# Mutating an antibody Fv against a DUF4404 family protein

The target is a DUF4404 family protein from Chloroflexota, or possibly one domain of it: MAPEPLKKLQQEIEKTQASNDEQAASMADLRDHIQRAIDEPENAPGLLEALRDSFAQFQADHPQLAAAIQSAVDFLAESGV

The starting Fv, numbered sequentially along each chain: VH: EVQLQESGAELMKPGASVKISCKATGYTFTNLWIEWIKQRPGHSLEWIGEINPNSGKTYYNEKVKGKVTFTADASSNTAYMQLSSLTSEDSAVYYCARNGDFDSYWGQGTTLTVSS VL: DIELTQSPATLSVTPGDSVSLSCRASQSVYNALHWYQQKSHESPRLLIKYTSNSASGIPSRFSGSGSGTDFTLSINSVETEDFGVYFCQQDLDDPATFGGGTKLDIK

Modelled complex:
């Protein structure tokens, strides 16, 4: 069972229509990192890094996705990642 | 101009089923999810769930398990919500909505009255 | 479910007064807190999205602030068209939830 912040992040990625090819690539990369972290918790540091790297590009035009990213970052940090 | 036009008011008996429609115009129907919201008189708004009109994927509020079914027809730009096994607690105004990142468009509401 | 508690339940004011409406979340919703206005017999109208971003066409007298669990909608110099019910909504966490509303009445 995926943690609720990661589950919500998967849903928000699915709902978000990328504004450009760079965002589309970043969303695909996040999708893969999320699944890896859900499958094996030892992949969580890689997800945390990817989330921090991608946050700024979504903040202006996809604030719902950015909020979900922030929530996931805080969840992972709180869990000791 | 974005518009969501819902079907007309319904007067139903307990135990029946009803299907409420929400026709979307002014944007590409398959690009954004349609959400459904319930408002009983004197109560706040309650999120029922949402449907992706492109994939047909749905998310439902746990509280409506087995009560509600969403469908969408891309050829008619129309989303549907079916409520089953109606009770008086289903009497409410039902809204469809399309929420973007910076805007929100709501249907005019469909009043459902369930009465013996 | 994230509970949103709005206060006061009713606020009676004279046009020209400035008011603040409170919304408190049972857990952090970061900035994913939105404000709607609903007038009698109408569907809700988006006022503020993501705490402080005004929706298109919303008068500048409406503003939002806050973060985490404590949020405020401010109306500077209330006009007669502003009377109605105001709801906050979070959609950070499923299910999306709404507050109980604050009714803004003419005094």
């Amino acid at each position: 069972m995926a943690p609720e912040p990661l589950k919500k992040l998967q849903q928000e990625i699915e709902k978000t229509q990328a504004s450009n090819d760079e965002q589309a690539a970043s969303m695909a990369d996040l999708r893969d990192h999320i699944q890896r972290a859900i499958d094996e918790p030892e992949n969580a540091p890689g997800l945390l890094e990817a989330l921090r790297d991608s946050f700024a590009q979504f903040q202006a035009d996809h604030p719902q996705l950015a909020a979900a990213i922030q929530s996931a970052v805080d969840f992972l940090a709180e869990s000791g990642v | 101009e974005v518009q969501l036009q819902e079907s007309g008011a319904e007067l139903m008996k307990p135990g029946a089923s009803v299907k409420i429609s929400c026709k979307a115009t002014g944007y590409t129907f398959t690009n954004l999810w349609i959400e459904w919201i319930k408002q009983r008189p004197g109560h706040s708004l309650e999120w029922i769930g949402e449907i992706n009109p492109n994939s047909g994927k749905t998310y439902y509020n746990e509280k409506v398990k087995g009560k509600v079914t969403f469908t969408a027809d891309a050829s008619s730009n129309t989303a549907y919500m079916q409520l089953s096994s109606l009770t008086s607690e289903d009497s409410a105004v039902y809204y469809c909505a399309r929420n973007g990142d910076f805007d929100s468009y709501w249907g005019q509401g469909t009043t459902l009255t369930v009465s013996s | 479910d994230i509970e949103l508690t709005q206060s006061p339940a009713t606020l009676s004011v004279t046009p020209g007064d400035s008011v603040s409406l409170s919304c408190r979340a049972s857990q952090s919703v970061y900035n994913a807190l939105h404000w709607y206005q609903q007038k009698s017999h109408e569907s809700p109208r988006l006022l503020i999205k993501y705490t402080s971003n005004s929706a298109s066409g919303i008068p500048s007298r409406f503003s939002g602030s806050g973060s985490g669990t404590d949020f405020t909608l401010s109306i500077n110099s209330v006009e007669t068209e502003d009377f109605g019910v105001y709801f906050c909504q979070q959609d950070l966490d499923d299910p999306a939830t709404f507050g109980g509303g604050t009714k803004l009445d003419i005094k």

All structures and binding outcomes here come from computed models of the complex, and none is measured.

## 1. VH F102V

VH F102, in CDR-H3, rests against target D61 and P63. The mutant's predicted affinity is far lower than the parent's. No reliable binding mode emerges, so we can only infer that valine is too short to cover this patch.

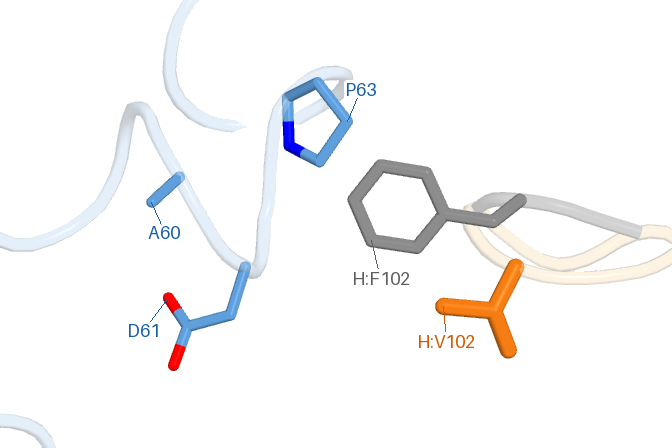
VH F102V overlaid on the parent's pose near target A60, D61 and P63, with the old side chain gray, the new one orange and target residues blue. Here and below, any dashes link polar atoms that lie close in one sampled model; the description keeps to bonds found in a majority of the models.

## 2. VL T51I

VL T51, in CDR-L2, makes no persistent target contact. The expected effect on affinity is beneficial, and this becomes the parent. Isoleucine makes no steady contact either, but the pose shifts: VL Y30 trades its hydrogen bond to target D74 for one to E78 and reaches P5 and F75. The benefit is presumably indirect.

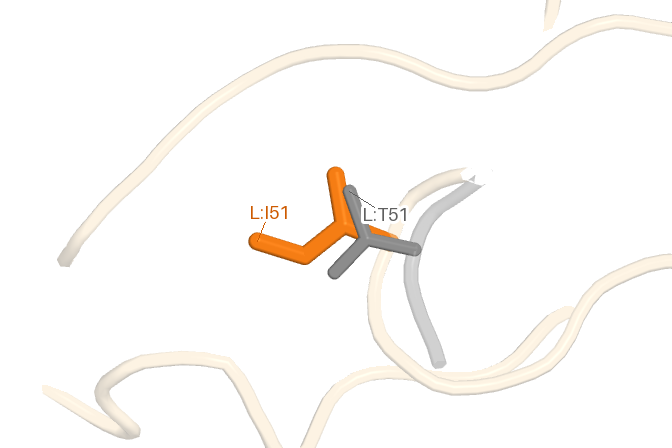
VL T51I, with the old binder overlaid on the new pose and no target residue close enough to draw.

## 3. VH Y59F

VH Y59, in CDR-H2, hydrogen-bonds to target E14. On this prediction, Y59F would make binding much weaker. Phenylalanine lacks only the hydroxyl, which suggests that a polar group matters beside E14 in this parent, but the mutant gives no dependable pose to check.

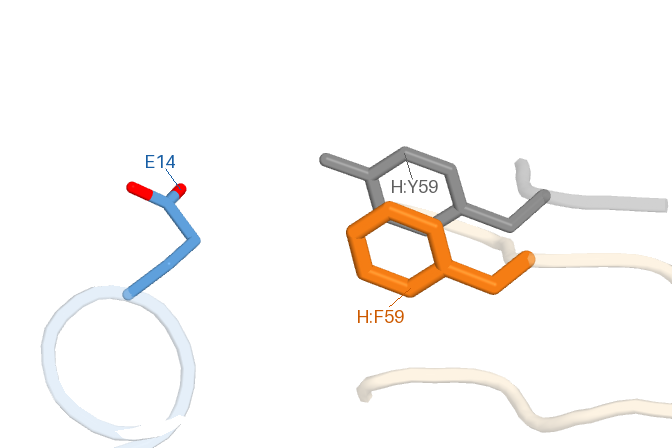
VH Y59F beside target E14.

## 4. VH G100T

VH G100, in CDR-H3, makes a backbone hydrogen bond to target Q64. With threonine here, the modelled affinity is compromised. The bond disappears, the pose shifts, and VH F102 loses target P63. A short, β-branched side chain may disturb the loop without reaching anything in return.

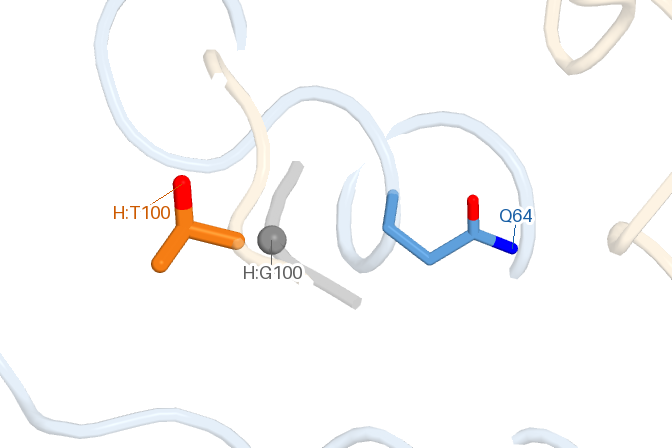
VH G100T near target Q64.

## 5. VH P53V

VH P53, in CDR-H2, has no lasting contact with the target. The predicted verdict for binding is improvement, and P53V is carried forward. Valine also stays clear, while hydrogen bonds appear from VH T30 to target Q17 and from VH D101 to the backbone of target Q64. Removing proline may let neighboring loops settle differently.

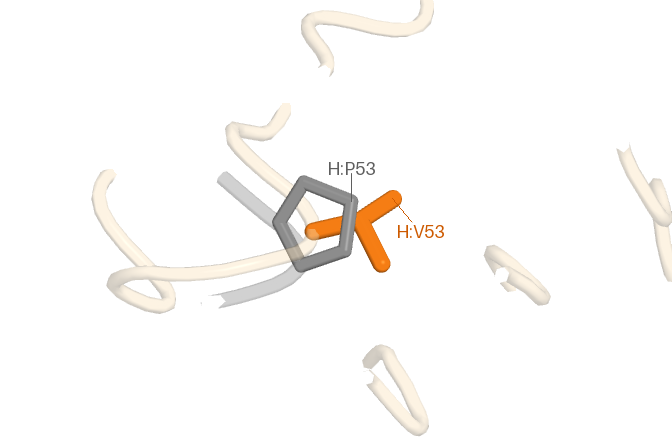
VH P53V, with no target residue near enough to show.

## 6. VL L92W

VL L92, in CDR-L3, lies against target E4 and P5. Computed affinity is much lower than the parent's. Tryptophan meets target S71 instead, and VL Q27 and Y30 lose their contacts with target E4 and P5, respectively. Leucine probably fits the start of this helix in a way the larger ring cannot.

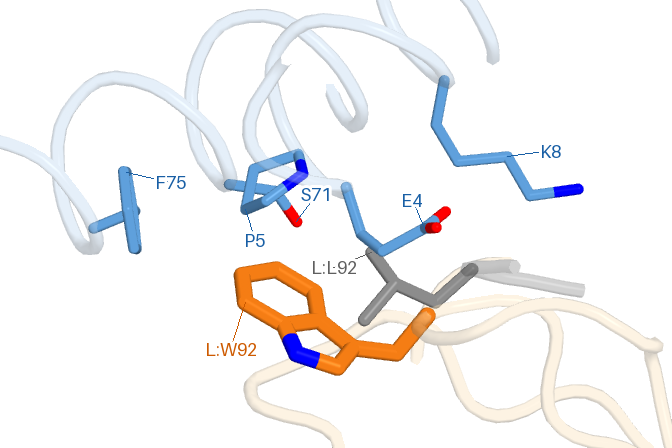
VL L92W among target E4, P5, K8, S71 and F75.

## 7. VH G100R

In the current parent, VH G100 only grazes target Q64. The predicted effect on affinity is strongly beneficial, making this the new parent.

Arginine forms a salt bridge with target E12, lies along K15 and Q64, and hydrogen-bonds to Q64 through its backbone. Unlike threonine, it has the length and charge to engage E12, which apparently outweighs the nearby positive charge of K15. VH W33 also gains a hydrogen bond to the target K15 backbone, although VH Y59 loses its bond to E14.

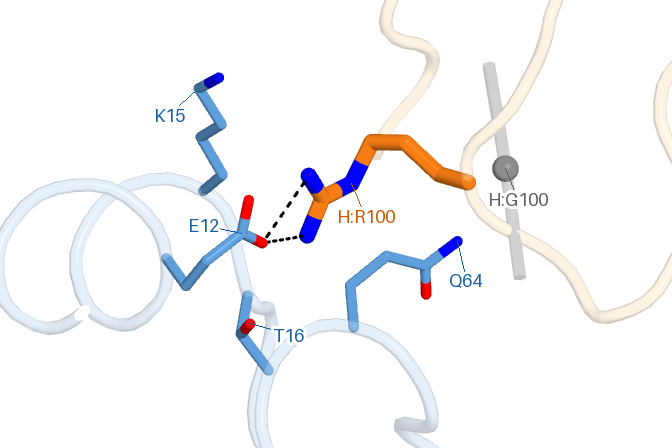
VH G100R with target E12, K15, T16 and Q64.

## 8. VH R100E, VL D93Y and VL D94E

VH R100 pairs with target E12 and contacts K15 and Q64. In CDR-L3, VL D93 sits against target E4 and salt-bridges K7, while VL D94 hydrogen-bonds to Q11. Together, the mutations are predicted to make binding far weaker.

Both salt bridges and the Q11 bond go. VL Y93 still touches target E4, but the two new glutamates make only marginal contact. Reversing the charge facing target E12 is a likely cause, though the three changes cannot be separated.

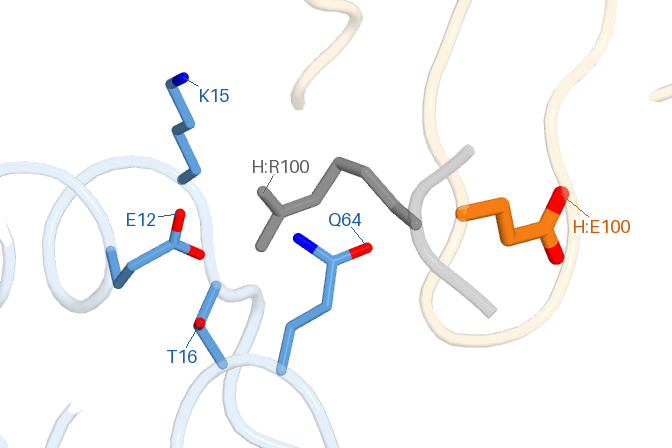
VH R100E with target E12, K15, T16 and Q64.

## 9. VH T30E, VL N31Y and VL Y50H

VH T30, in CDR-H1, hydrogen-bonds to target Q17. VL N31, in CDR-L1, bonds to target S71 and the A67 backbone, and VL Y50, in CDR-L2, leans on A67. The combination improves the modelled affinity, and all three mutations join the parent.

VL Y31 spreads over target Q70, S71 and D74, hydrogen-bonding to D74 and, through its backbone, to S71. VL H50 contacts target Q64 and A67, while VH E30 hardly reaches Q17. Fuller coverage of the target helix plausibly explains the gain, but no single mutation can claim it.

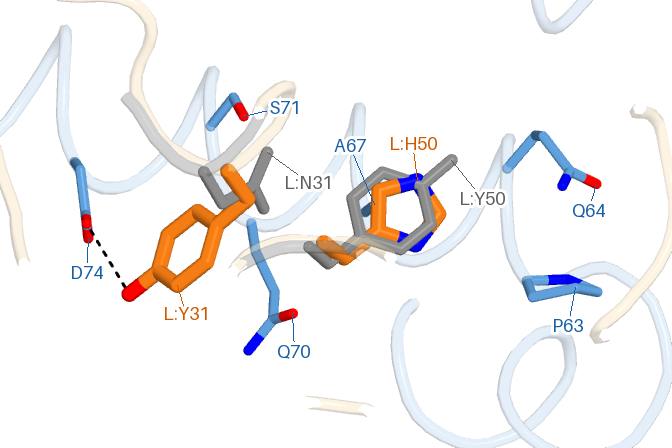
VL N31Y and VL Y50H along target Q64, A67, Q70, S71 and D74.

## 10. VH N99H

VH N99, in CDR-H3, just brushes target Q64. The predicted verdict for binding is essentially no change, so the parent stays. Histidine is equally peripheral, and small gains and losses elsewhere seem to cancel.

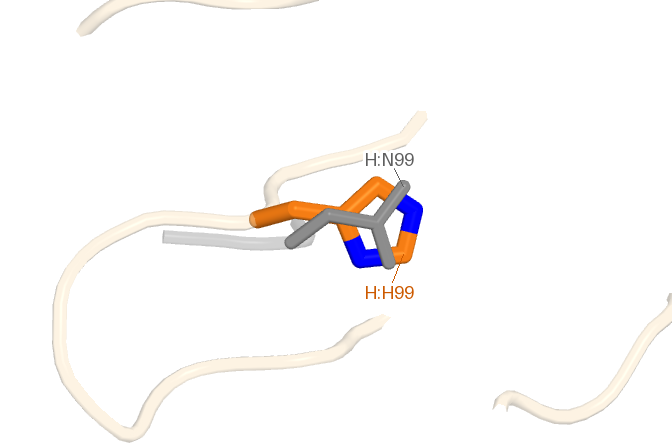
VH N99H, with no target residue within drawing range.

## 11. VH D101T

VH D101, in CDR-H3, hydrogen-bonds to target Q64 through its backbone. Predicted affinity is similar to the parent's, and the mutation is not kept. Threonine loses that bond and only skims target P63, but VL K49 picks up a hydrogen bond to Q64, perhaps compensating. The carboxylate itself looks dispensable.

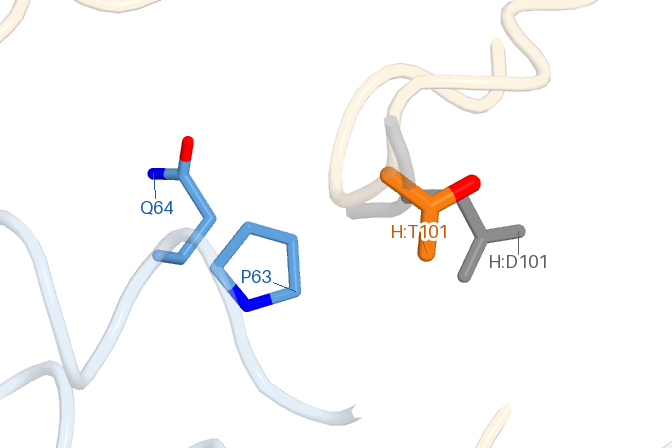
VH D101T near target P63 and Q64.

## 12. VH W33F, VL L92V and VL D94N

VH W33, in CDR-H1, lies against target K15 and hydrogen-bonds to its backbone. VL L92 covers target E4 and P5, and VL D94 now scarcely meets Q11. The expected effect on affinity is severely detrimental.

Phenylalanine still touches target K15 but has no indole NH to donate the bond. Valine makes only glancing contact with E4 and K8, and asparagine remains marginal. The salt bridge from VL D91 to target K8 also goes. Any of these losses could contribute.

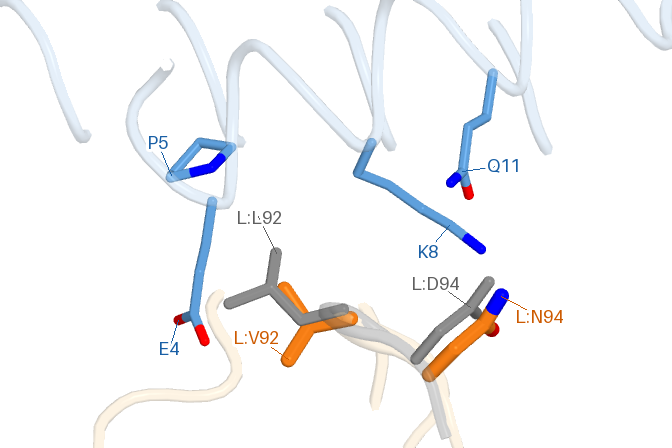
VL L92V and VL D94N near target E4, P5, K8 and Q11.

## 13. VH Y59T, VH F102I and VL D93A

VH Y59 contacts target Q11 and K15 and again hydrogen-bonds to E14. VH F102 covers target A60 and P63, and VL D93 sits against the like-charged E4. On this prediction, binding would be about the same, and the parent stands.

Threonine has no steady target contact, and isoleucine and alanine make very little. Relief of repulsion at target E4 may offset the losses, or this parent may depend less on VH 59 and 102 than earlier ones did. Despite Y59F and F102V, neither aromatic residue is indispensable in every background.

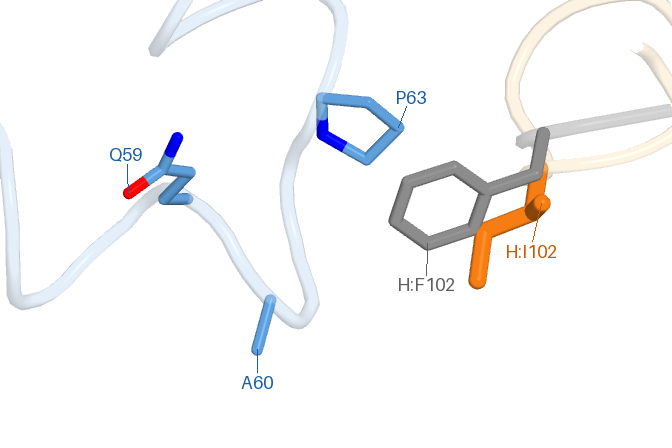
VH F102I beside target Q59, A60 and P63.

## 14. VL Y30S

VL Y30, in CDR-L1, contacts target P5, S71, D74, F75 and E78, hydrogen-bonding to E78. With serine here, the computed affinity is badly compromised. Serine holds none of these contacts, and across the interface VH N31 and W33 lose their bonds to the target K15 backbone. The tyrosine spans two helices and probably steadies the whole pose.

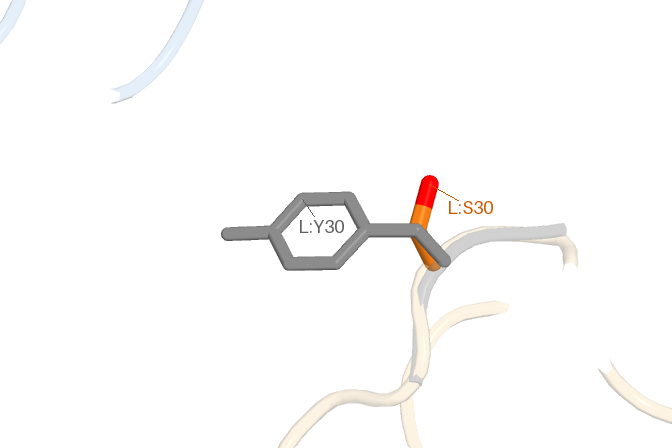
VL Y30S, with the old binder overlaid on the new pose and no target residue near enough to draw.

## 15. VH Y59S, VH N99Y and VL L92A

VH Y59 engages target Q11, E14 and K15, VH N99 grazes Q64, and VL L92 rests on E4 and P5. The predicted verdict for binding is major impairment.

Neither serine nor the new tyrosine makes steady contact, alanine only brushes target K8, and the VL D91 salt bridge to K8 breaks again. Since other changes at VH 59 and 99 were tolerated in this parent, L92A is the leading suspect, though it is not isolated.

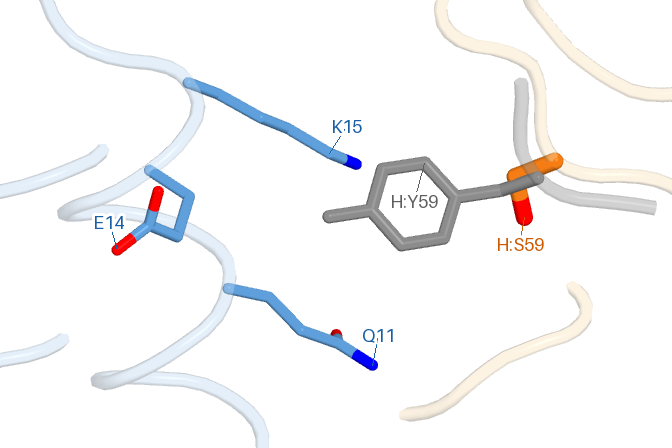
VH Y59S near target Q11, E14 and K15.

## What the target wants from a binder

The best design is mutant 9, carrying VH T30E, P53V and G100R with VL N31Y, Y50H and T51I. It has a confidently modelled interface and is predicted to bind far better than the starting Fv.

Its sequence: VH: EVQLQESGAELMKPGASVKISCKATGYTFENLWIEWIKQRPGHSLEWIGEINVNSGKTYYNEKVKGKVTFTADASSNTAYMQLSSLTSEDSAVYYCARNRDFDSYWGQGTTLTVSS VL: DIELTQSPATLSVTPGDSVSLSCRASQSVYYALHWYQQKSHESPRLLIKHISNSASGIPSRFSGSGSGTDFTLSINSVETEDFGVYFCQQDLDDPATFGGGTKLDIK

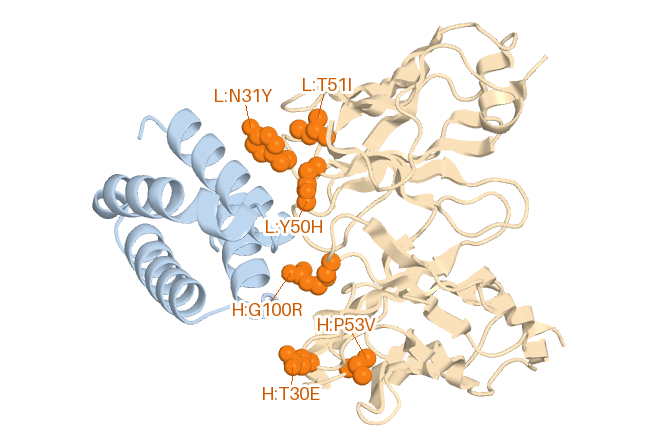
The final complex, with the target pale blue, the binder pale orange and side chains that differ from the start as orange spheres.

The predictions favor a binder that grips two helical surfaces. On the target's E4–K15 helix, they favor a long, positive side chain at VH 100 for E12, tryptophan at VH 33 for the K15 backbone, and leucine at VL 92 for E4 and P5. Salt bridges from VH E50, VH K57 and VL D91 to target K15, E14 and K8, respectively, complete this side, though those binder positions are untested.

On the Q64–E78 surface, they favor tyrosine at VL 30 and probably VL 31, combining broad ring contact with hydrogen bonds to target E78 and D74. Away from the interface, VL I51 and VH V53 appear to help indirectly.

The models argue against shrinking VL Y30, resizing VL L92, or placing threonine or, probably, an acid at VH 100. VH 99 and 101 accept the single substitutions tried, while changes at VH 59 and 102 call for caution because their outcomes vary with the substitution and its background.